Side-chain substitutions in a minibinder against CMP/hydroxymethyl CMP hydrolase

Our target was CMP/hydroxymethyl CMP hydrolase, with this sequence: MEKREYIEGQLLYIAHPYGGDETNKERVQTYLKMLQAKYPEKTLFSPLHNWGYAPYDKDHQHKPMKDCLEVLQRCNALILCGNWRESRGCNQEYAAAYVMDMQIYEMKPTGEICSIE

The starting design was a 71-residue minibinder: SSAERFAWKRKALLVLISILEELLAKNPGMGAARNFIEAMKKVTAKGIDPTPADPARMKRGFRAFMAEDNQ

Predicted complex (target, then binder):
């Protein structure tokens, strides 16, 4: 029996690359299902599923970026999924979480969760 | 591994700086935001560990930036 990684706090921010590829929403859903199974008591937030209410055009690119940071600063931990190191959005979230001294984890496709730092 | 961790931390801070400068460009009169960005640039200066000496102060600076941008 493998013990789960301890994460303090209720609210987890789940970051995953998007890049305009809608299949990334399906990929992040797999991570969310694993996280729900591992941490059924935690509240999960996925920015990829939240921005459907905002208009997409060049004039609104700044707002989704700003909205992500507003939510992130209120979360207790950041969990980075997928090929996040190659994603500008995920690097934005990582850098903000790092500056705020938040708990930061990486989740592997296998479901393994590792602390970053 | 320490050198790799420092390099990645520096890269991450530069990514955040770039994003904050884009936000500042929309509102160039944000004096507190400019000061925070300059402080972050000093943390990314080469030669030593790019970890902020006072994480609590860095966190407050980020929050102040975000609050000013909401104006």
């Amino acid at each position: 029996m493998e013990k789960r990684e301890y994460i303090e706090g209720q609210l987890l921010y789940i970051a995953h690359p998007y890049g305009g590829d809608e299949t990334n929403k399906e990929r992040v859903q797999t991570y969310l299902k694993m996280l729900q199974a591992k941490y059924p008591e935690k509240t999960l937030f996925s920015p990829l599923h939240n921005w459907g209410y905002a208009p997409y055009d060049k004039d609104h690119q700044h707002k989704p970026m700003k909205d992500c940071l507003e939510v992130l600063q209120r979360c207790n931990a950041l969990i980075l999924c997928g090929n996040w190191r190659e994603s500008r959005g995920c690097n934005q979230e990582y850098a903000a979480a790092y500056v705020m001294d938040m708990q930061i984890y990486e989740m592997k496709p296998t479901g393994e969760i590792c602390s970053i730092e | 591994s320490s050198a790799e961790r420092f390099a990645w931390k520096r890269k991450a801070l530069l990514v955040l700086i770039s994003i904050l400068e884009e936000l500042l460009a929309k509102n160039p009169g944000m004096g507190a935001a400019r000061n925070f960005i300059e402080a972050m640039k000093k943390v990314t200066a080469k030669g030593i560990d790019p970890t902020p000496a006072d994480p609590a102060r860095m966190k407050r600076g980020f929050r102040a930036f975000m609050a000013e941008d909401n104006q």

The site was largely helical. Binder helix 1 lay against target residues from W84 to Y98, while helix 3 met the target's Y98, V99 and M100 and reached across to K66, L69 and E70. All structures and binding effects here were computed, not measured. Each candidate was made from the best design so far, the template, and compared with it.

The first candidate combined I19A, K59R and M66I. Binder I19 had touched target Q92, K59 had touched target M100, and M66 had rested on target K66, L69 and E70. Predicted binding was stronger, and all three substitutions entered the template. A19 now met target M65, R59 hydrogen-bonded to the M100 backbone, and I66 only grazed K66 and E70. No single substitution could take the credit.

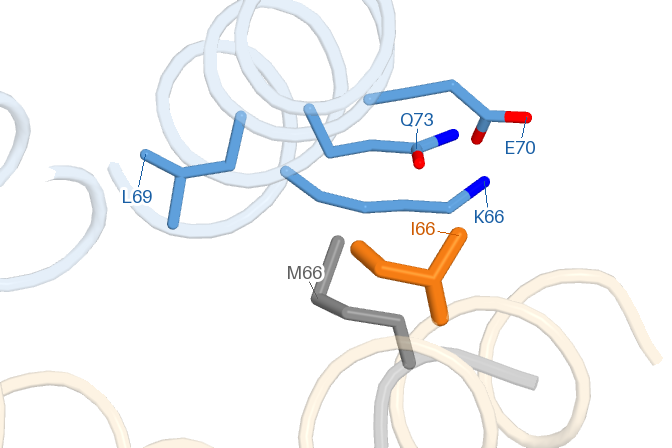
M66I beside target K66, L69, E70 and Q73, with the old side chain gray, the new one orange and target residues blue. Dashes in these pictures mark polar contacts in a single prediction; the text goes by what most predictions agree on, which may be fewer bonds.

Next came A12R, at a helix 1 alanine nestled against target N91 and Y94. Predicted affinity fell sharply, and the binder could not be placed reliably. A long, charged side chain probably did not fit where a methyl group had sat.

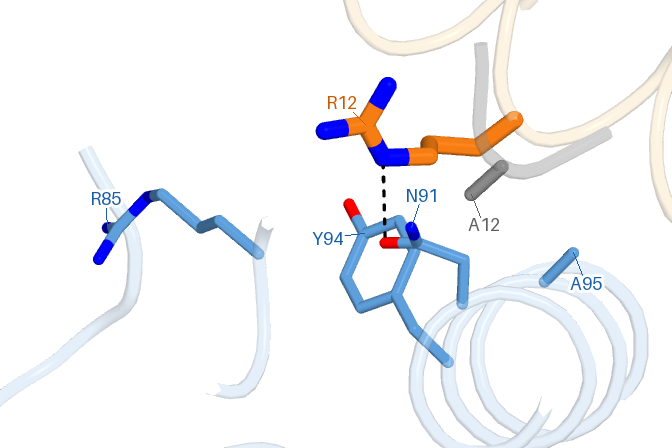
A12R with target R85, N91, Y94 and A95.

One turn away, W8K replaced a tryptophan that leaned on target W84. This was computed to be highly unfavorable, leaving no trustworthy model of the complex. The lysine may have been repelled by the nearby positive charge of target R85.

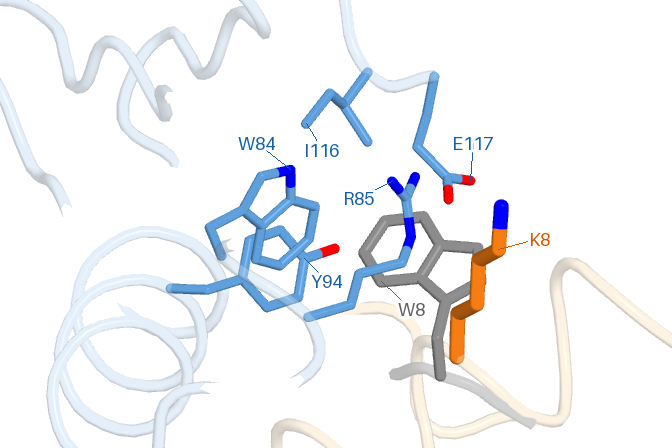
W8K, laid onto the template's pose, near target W84, R85 and Y94.

Another candidate joined W8P, A19I and T44V. Binder W8 had touched target W84 and A19 target M65, while T44 in helix 2 had no lasting partner. It underperformed badly in silico, and its placement was uncertain. Proline could have disrupted helix 1, although the three effects were not separated.

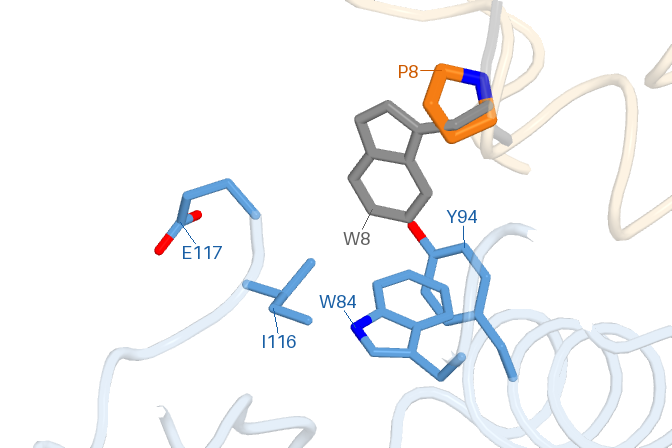
W8P with target W84, Y94, I116 and E117.

L16E changed a helix 1 leucine that lay against target Q92, A95 and A96. Predicted binding was far weaker, with no dependable bound arrangement. The likely cost was burying a carboxylate against two alanines, which offer nothing to balance its charge.

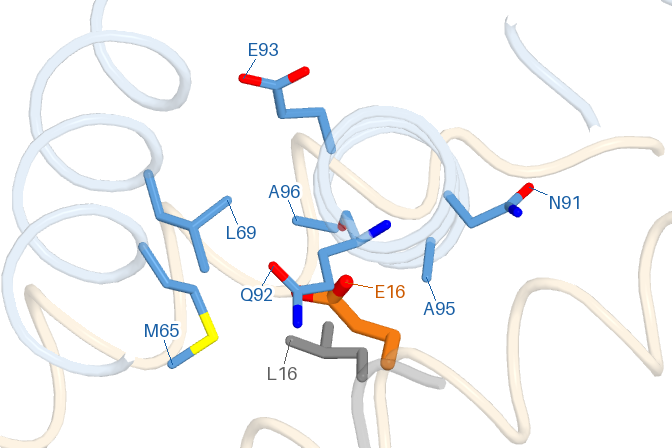
L16E, laid onto the template's pose, near target Q92, A95 and A96.

In the binder's tail, D69L replaced an aspartate that formed a salt bridge with target K66. Predicted affinity hardly moved, so the template stayed. Leucine still touched K66, suggesting that the charge pair had contributed little, as is common near solvent.

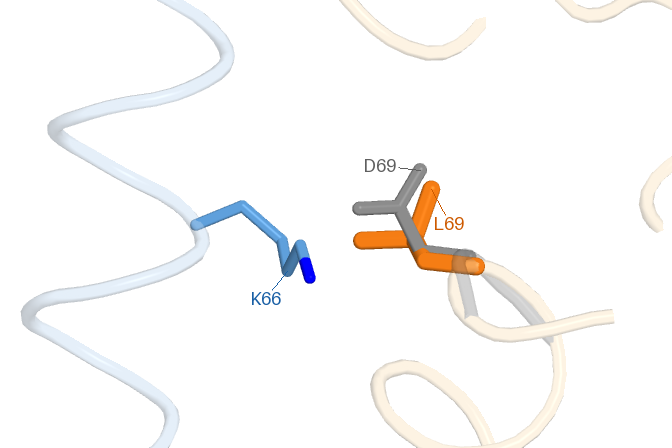
D69L beside target K66.

Back in helix 1, V15L enlarged a valine resting on target N91. The substitution was computed to be about neutral and was not kept. Leucine retained N91 and added a hydrogen bond to target Q92 involving the backbone, but either aliphatic residue seemed adequate.

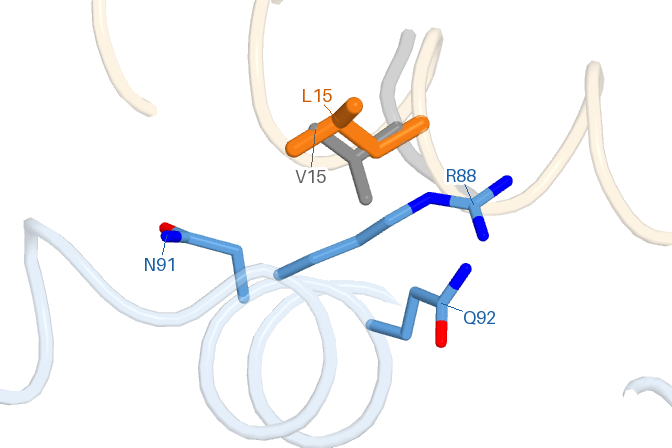
V15L with target R88, N91 and Q92.

A19L lengthened the helix 1 alanine that touched target M65. This candidate ran level with the template in silico and was set aside. Leucine reached target H62, M65 and Q92, but binder L13 lost target A95 and L16 lost Q92, so gains and losses may have cancelled.

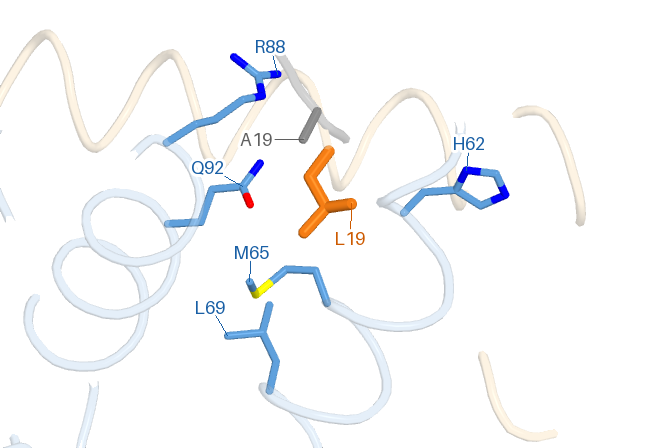
A19L among target H62, M65, L69, R88 and Q92.

In helix 2, F36Y added a hydroxyl to a ring that only brushed target V99. It was predicted to weaken binding. Tyrosine touched V99 just as lightly, while contacts shifted elsewhere, including losses at binder L13, L16 and R59. Perhaps the hydroxyl disturbed how the binder's helices sat together.

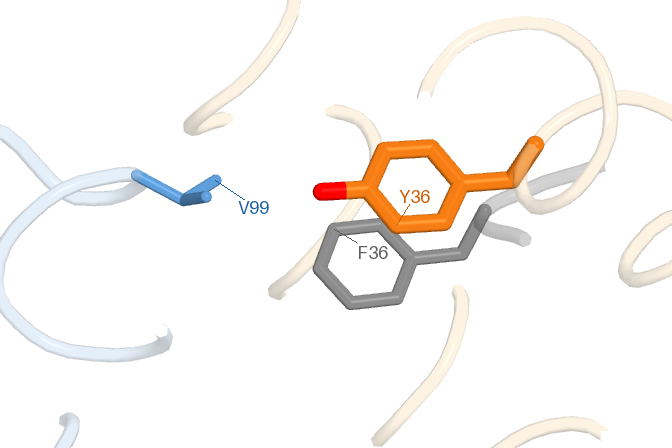
F36Y beside target V99.

R59K restored the starting lysine in helix 3, where arginine had lain against target M100 and hydrogen-bonded to its backbone. Predicted affinity rose sharply, and this became the template. Lysine kept the M100 contact without the hydrogen bond, while binder A12 regained target A95 and F62 regained target A96. Lysine may have let the helices seat better in this template, though the contacts hardly explained so large a gain.

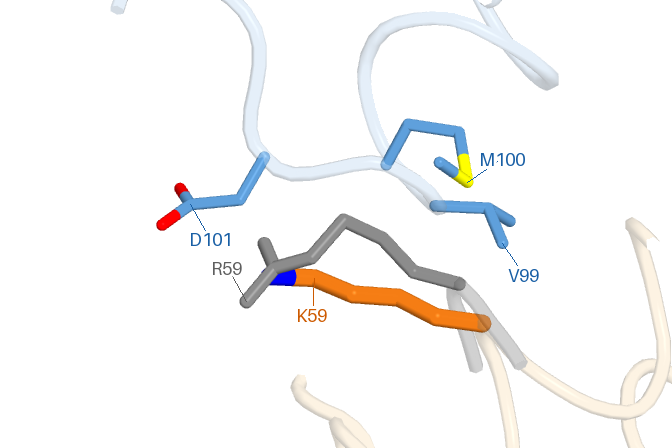
R59K with target V99, M100 and D101.

Further along helix 3, F65L removed a ring that rested on target K66. Predicted binding was much weaker. Leucine held no steady contact with the target, and binder A12, L23 and F36 lost target N91, H62 and V99, respectively. The ring's reach probably helped position the wider interface.

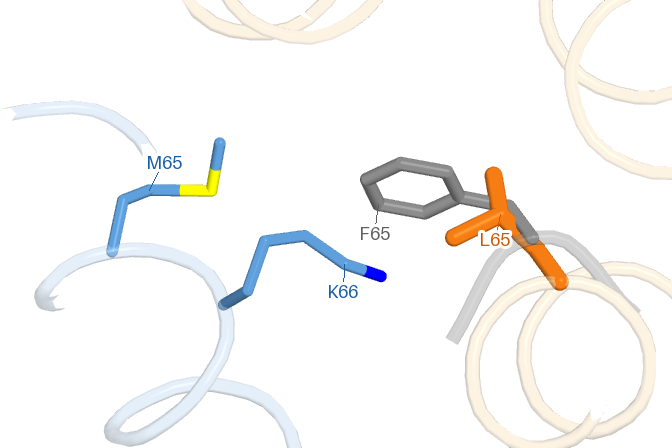
F65L with target M65 and K66.

P55K replaced a proline early in helix 3 that had no persistent target contact. It outperformed the template in silico and was carried forward. Lysine lay along target Y98 and V99, hydrogen-bonded to the Y98 backbone and formed a salt bridge with target D101, which binder K59 now also engaged. A long carbon chain with a positive tip apparently suited this hydrophobic patch with its acidic edge.

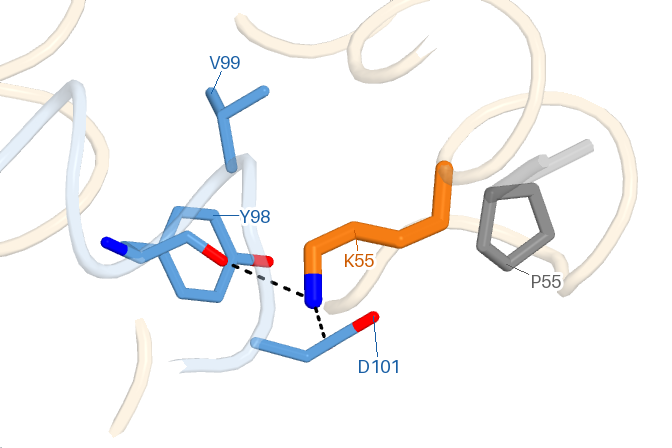
P55K with target Y98, V99 and D101.

A19I, now alone, put the starting isoleucine in place of the alanine touching target M65. Predicted affinity held steady, and alanine stayed. Isoleucine met target R88 and Q92 instead, seemingly an even trade.

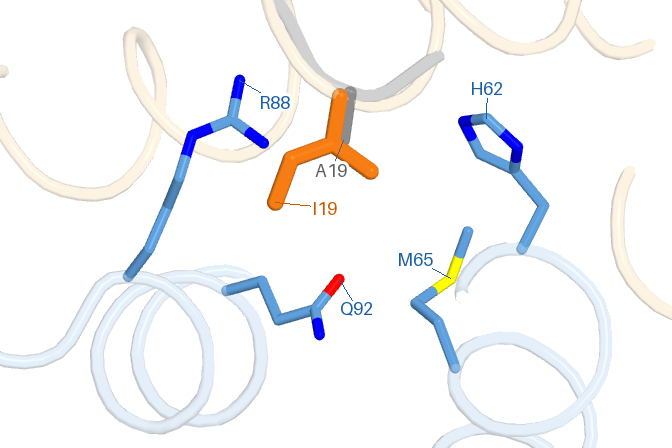
A19I with target H62, M65, R88 and Q92.

At the binder's C terminus, Q71Y changed a glutamine with no regular target partner. Predicted binding was essentially unchanged, and the template stood. Tyrosine reached target K63, but a contact from a presumably mobile chain end may have been worth little.

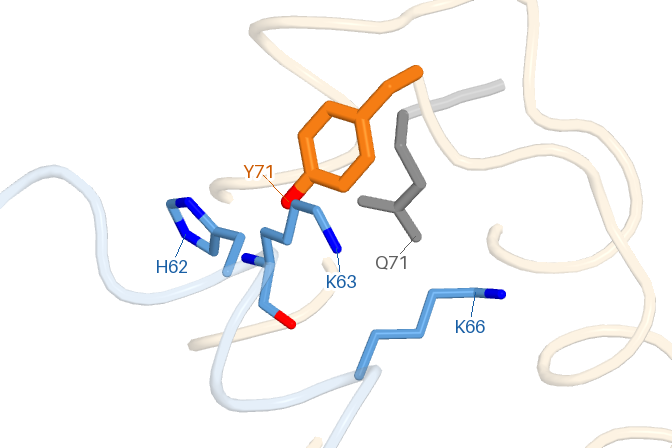
Q71Y with target H62, K63 and K66.

W8E replaced the helix 1 tryptophan, which in this template touched target W84, R85 and Y94 and hydrogen-bonded to N91. It was computed to be roughly neutral and was not adopted. Glutamate formed a salt bridge with R85, and binder K11 gained a hydrogen bond to the R85 backbone. Charge pairing plausibly made up for the lost ring. That would also fit the poor result with lysine, although lysine was tried on an earlier template.

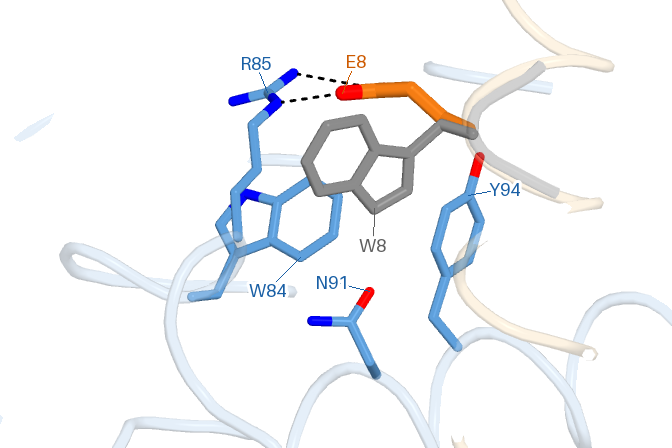
W8E with target W84, R85, N91 and Y94.

W8E was then combined with A19I and K59R. Binder W8 had the same partners as before, A19 touched target M65, and K59 engaged target M100 and D101. The candidate performed about as well as the template in silico and did not replace it. E8 paired with target R85, I19 met target H62, R88 and Q92, and R59 kept both of lysine's partners. Arginine's earlier disadvantage was not evident, perhaps because it now reached D101, though the other substitutions could have masked it.

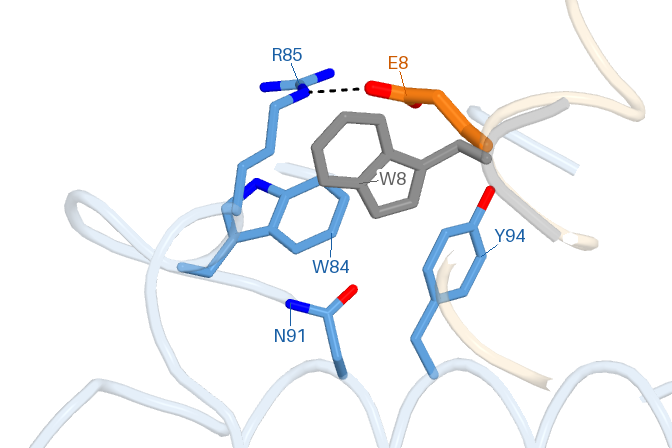
W8E in the combined candidate, with target W84, R85, N91 and Y94.

The best design overall was the template established by P55K: SSAERFAWKRKALLVLISALEELLAKNPGMGAARNFIEAMKKVTAKGIDPTPADKARMKRGFRAFIAEDNQ

It differed from the start by I19A, P55K and M66I. Its predicted binding was far stronger, and its interface was modelled with confidence.

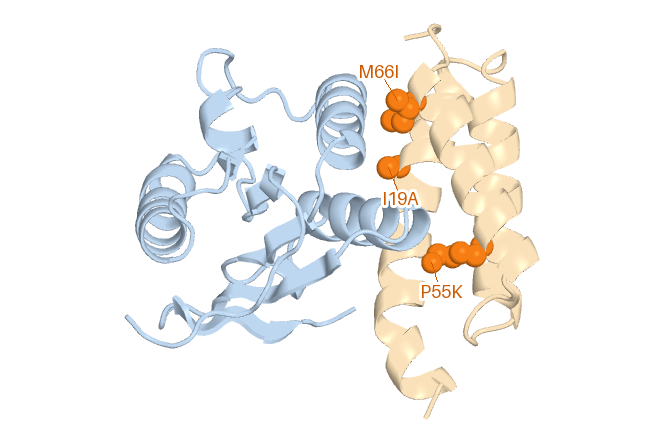
The whole final complex, with the target pale blue, the binder pale orange and side chains that differ from the start as orange spheres.

So what did this target want? In binder helix 1, the predictions favored a small residue at 12 against target N91, Y94 and A95, and a hydrophobic one at 16 against target Q92 and A95. Binder position 8 accepted tryptophan, or a glutamate able to pair with target R85. In helix 3, they favored lysines at 55 and 59 near target Y98 through D101, with arginine at 59 depending on context. Phenylalanine was preferred at binder positions 65 and 36. Binder M58 and F62 covered hydrophobic target residues but were never varied, and I66 was never tested alone.

Binder positions 15, 19, 69 and 71 tolerated larger or more hydrophobic side chains without predicted gain. The things to avoid, by these predictions, were lysine and probably proline at 8, a bulky charged residue at 12, an acid at 16, an added hydroxyl at 36, and trading the ring at 65 for leucine.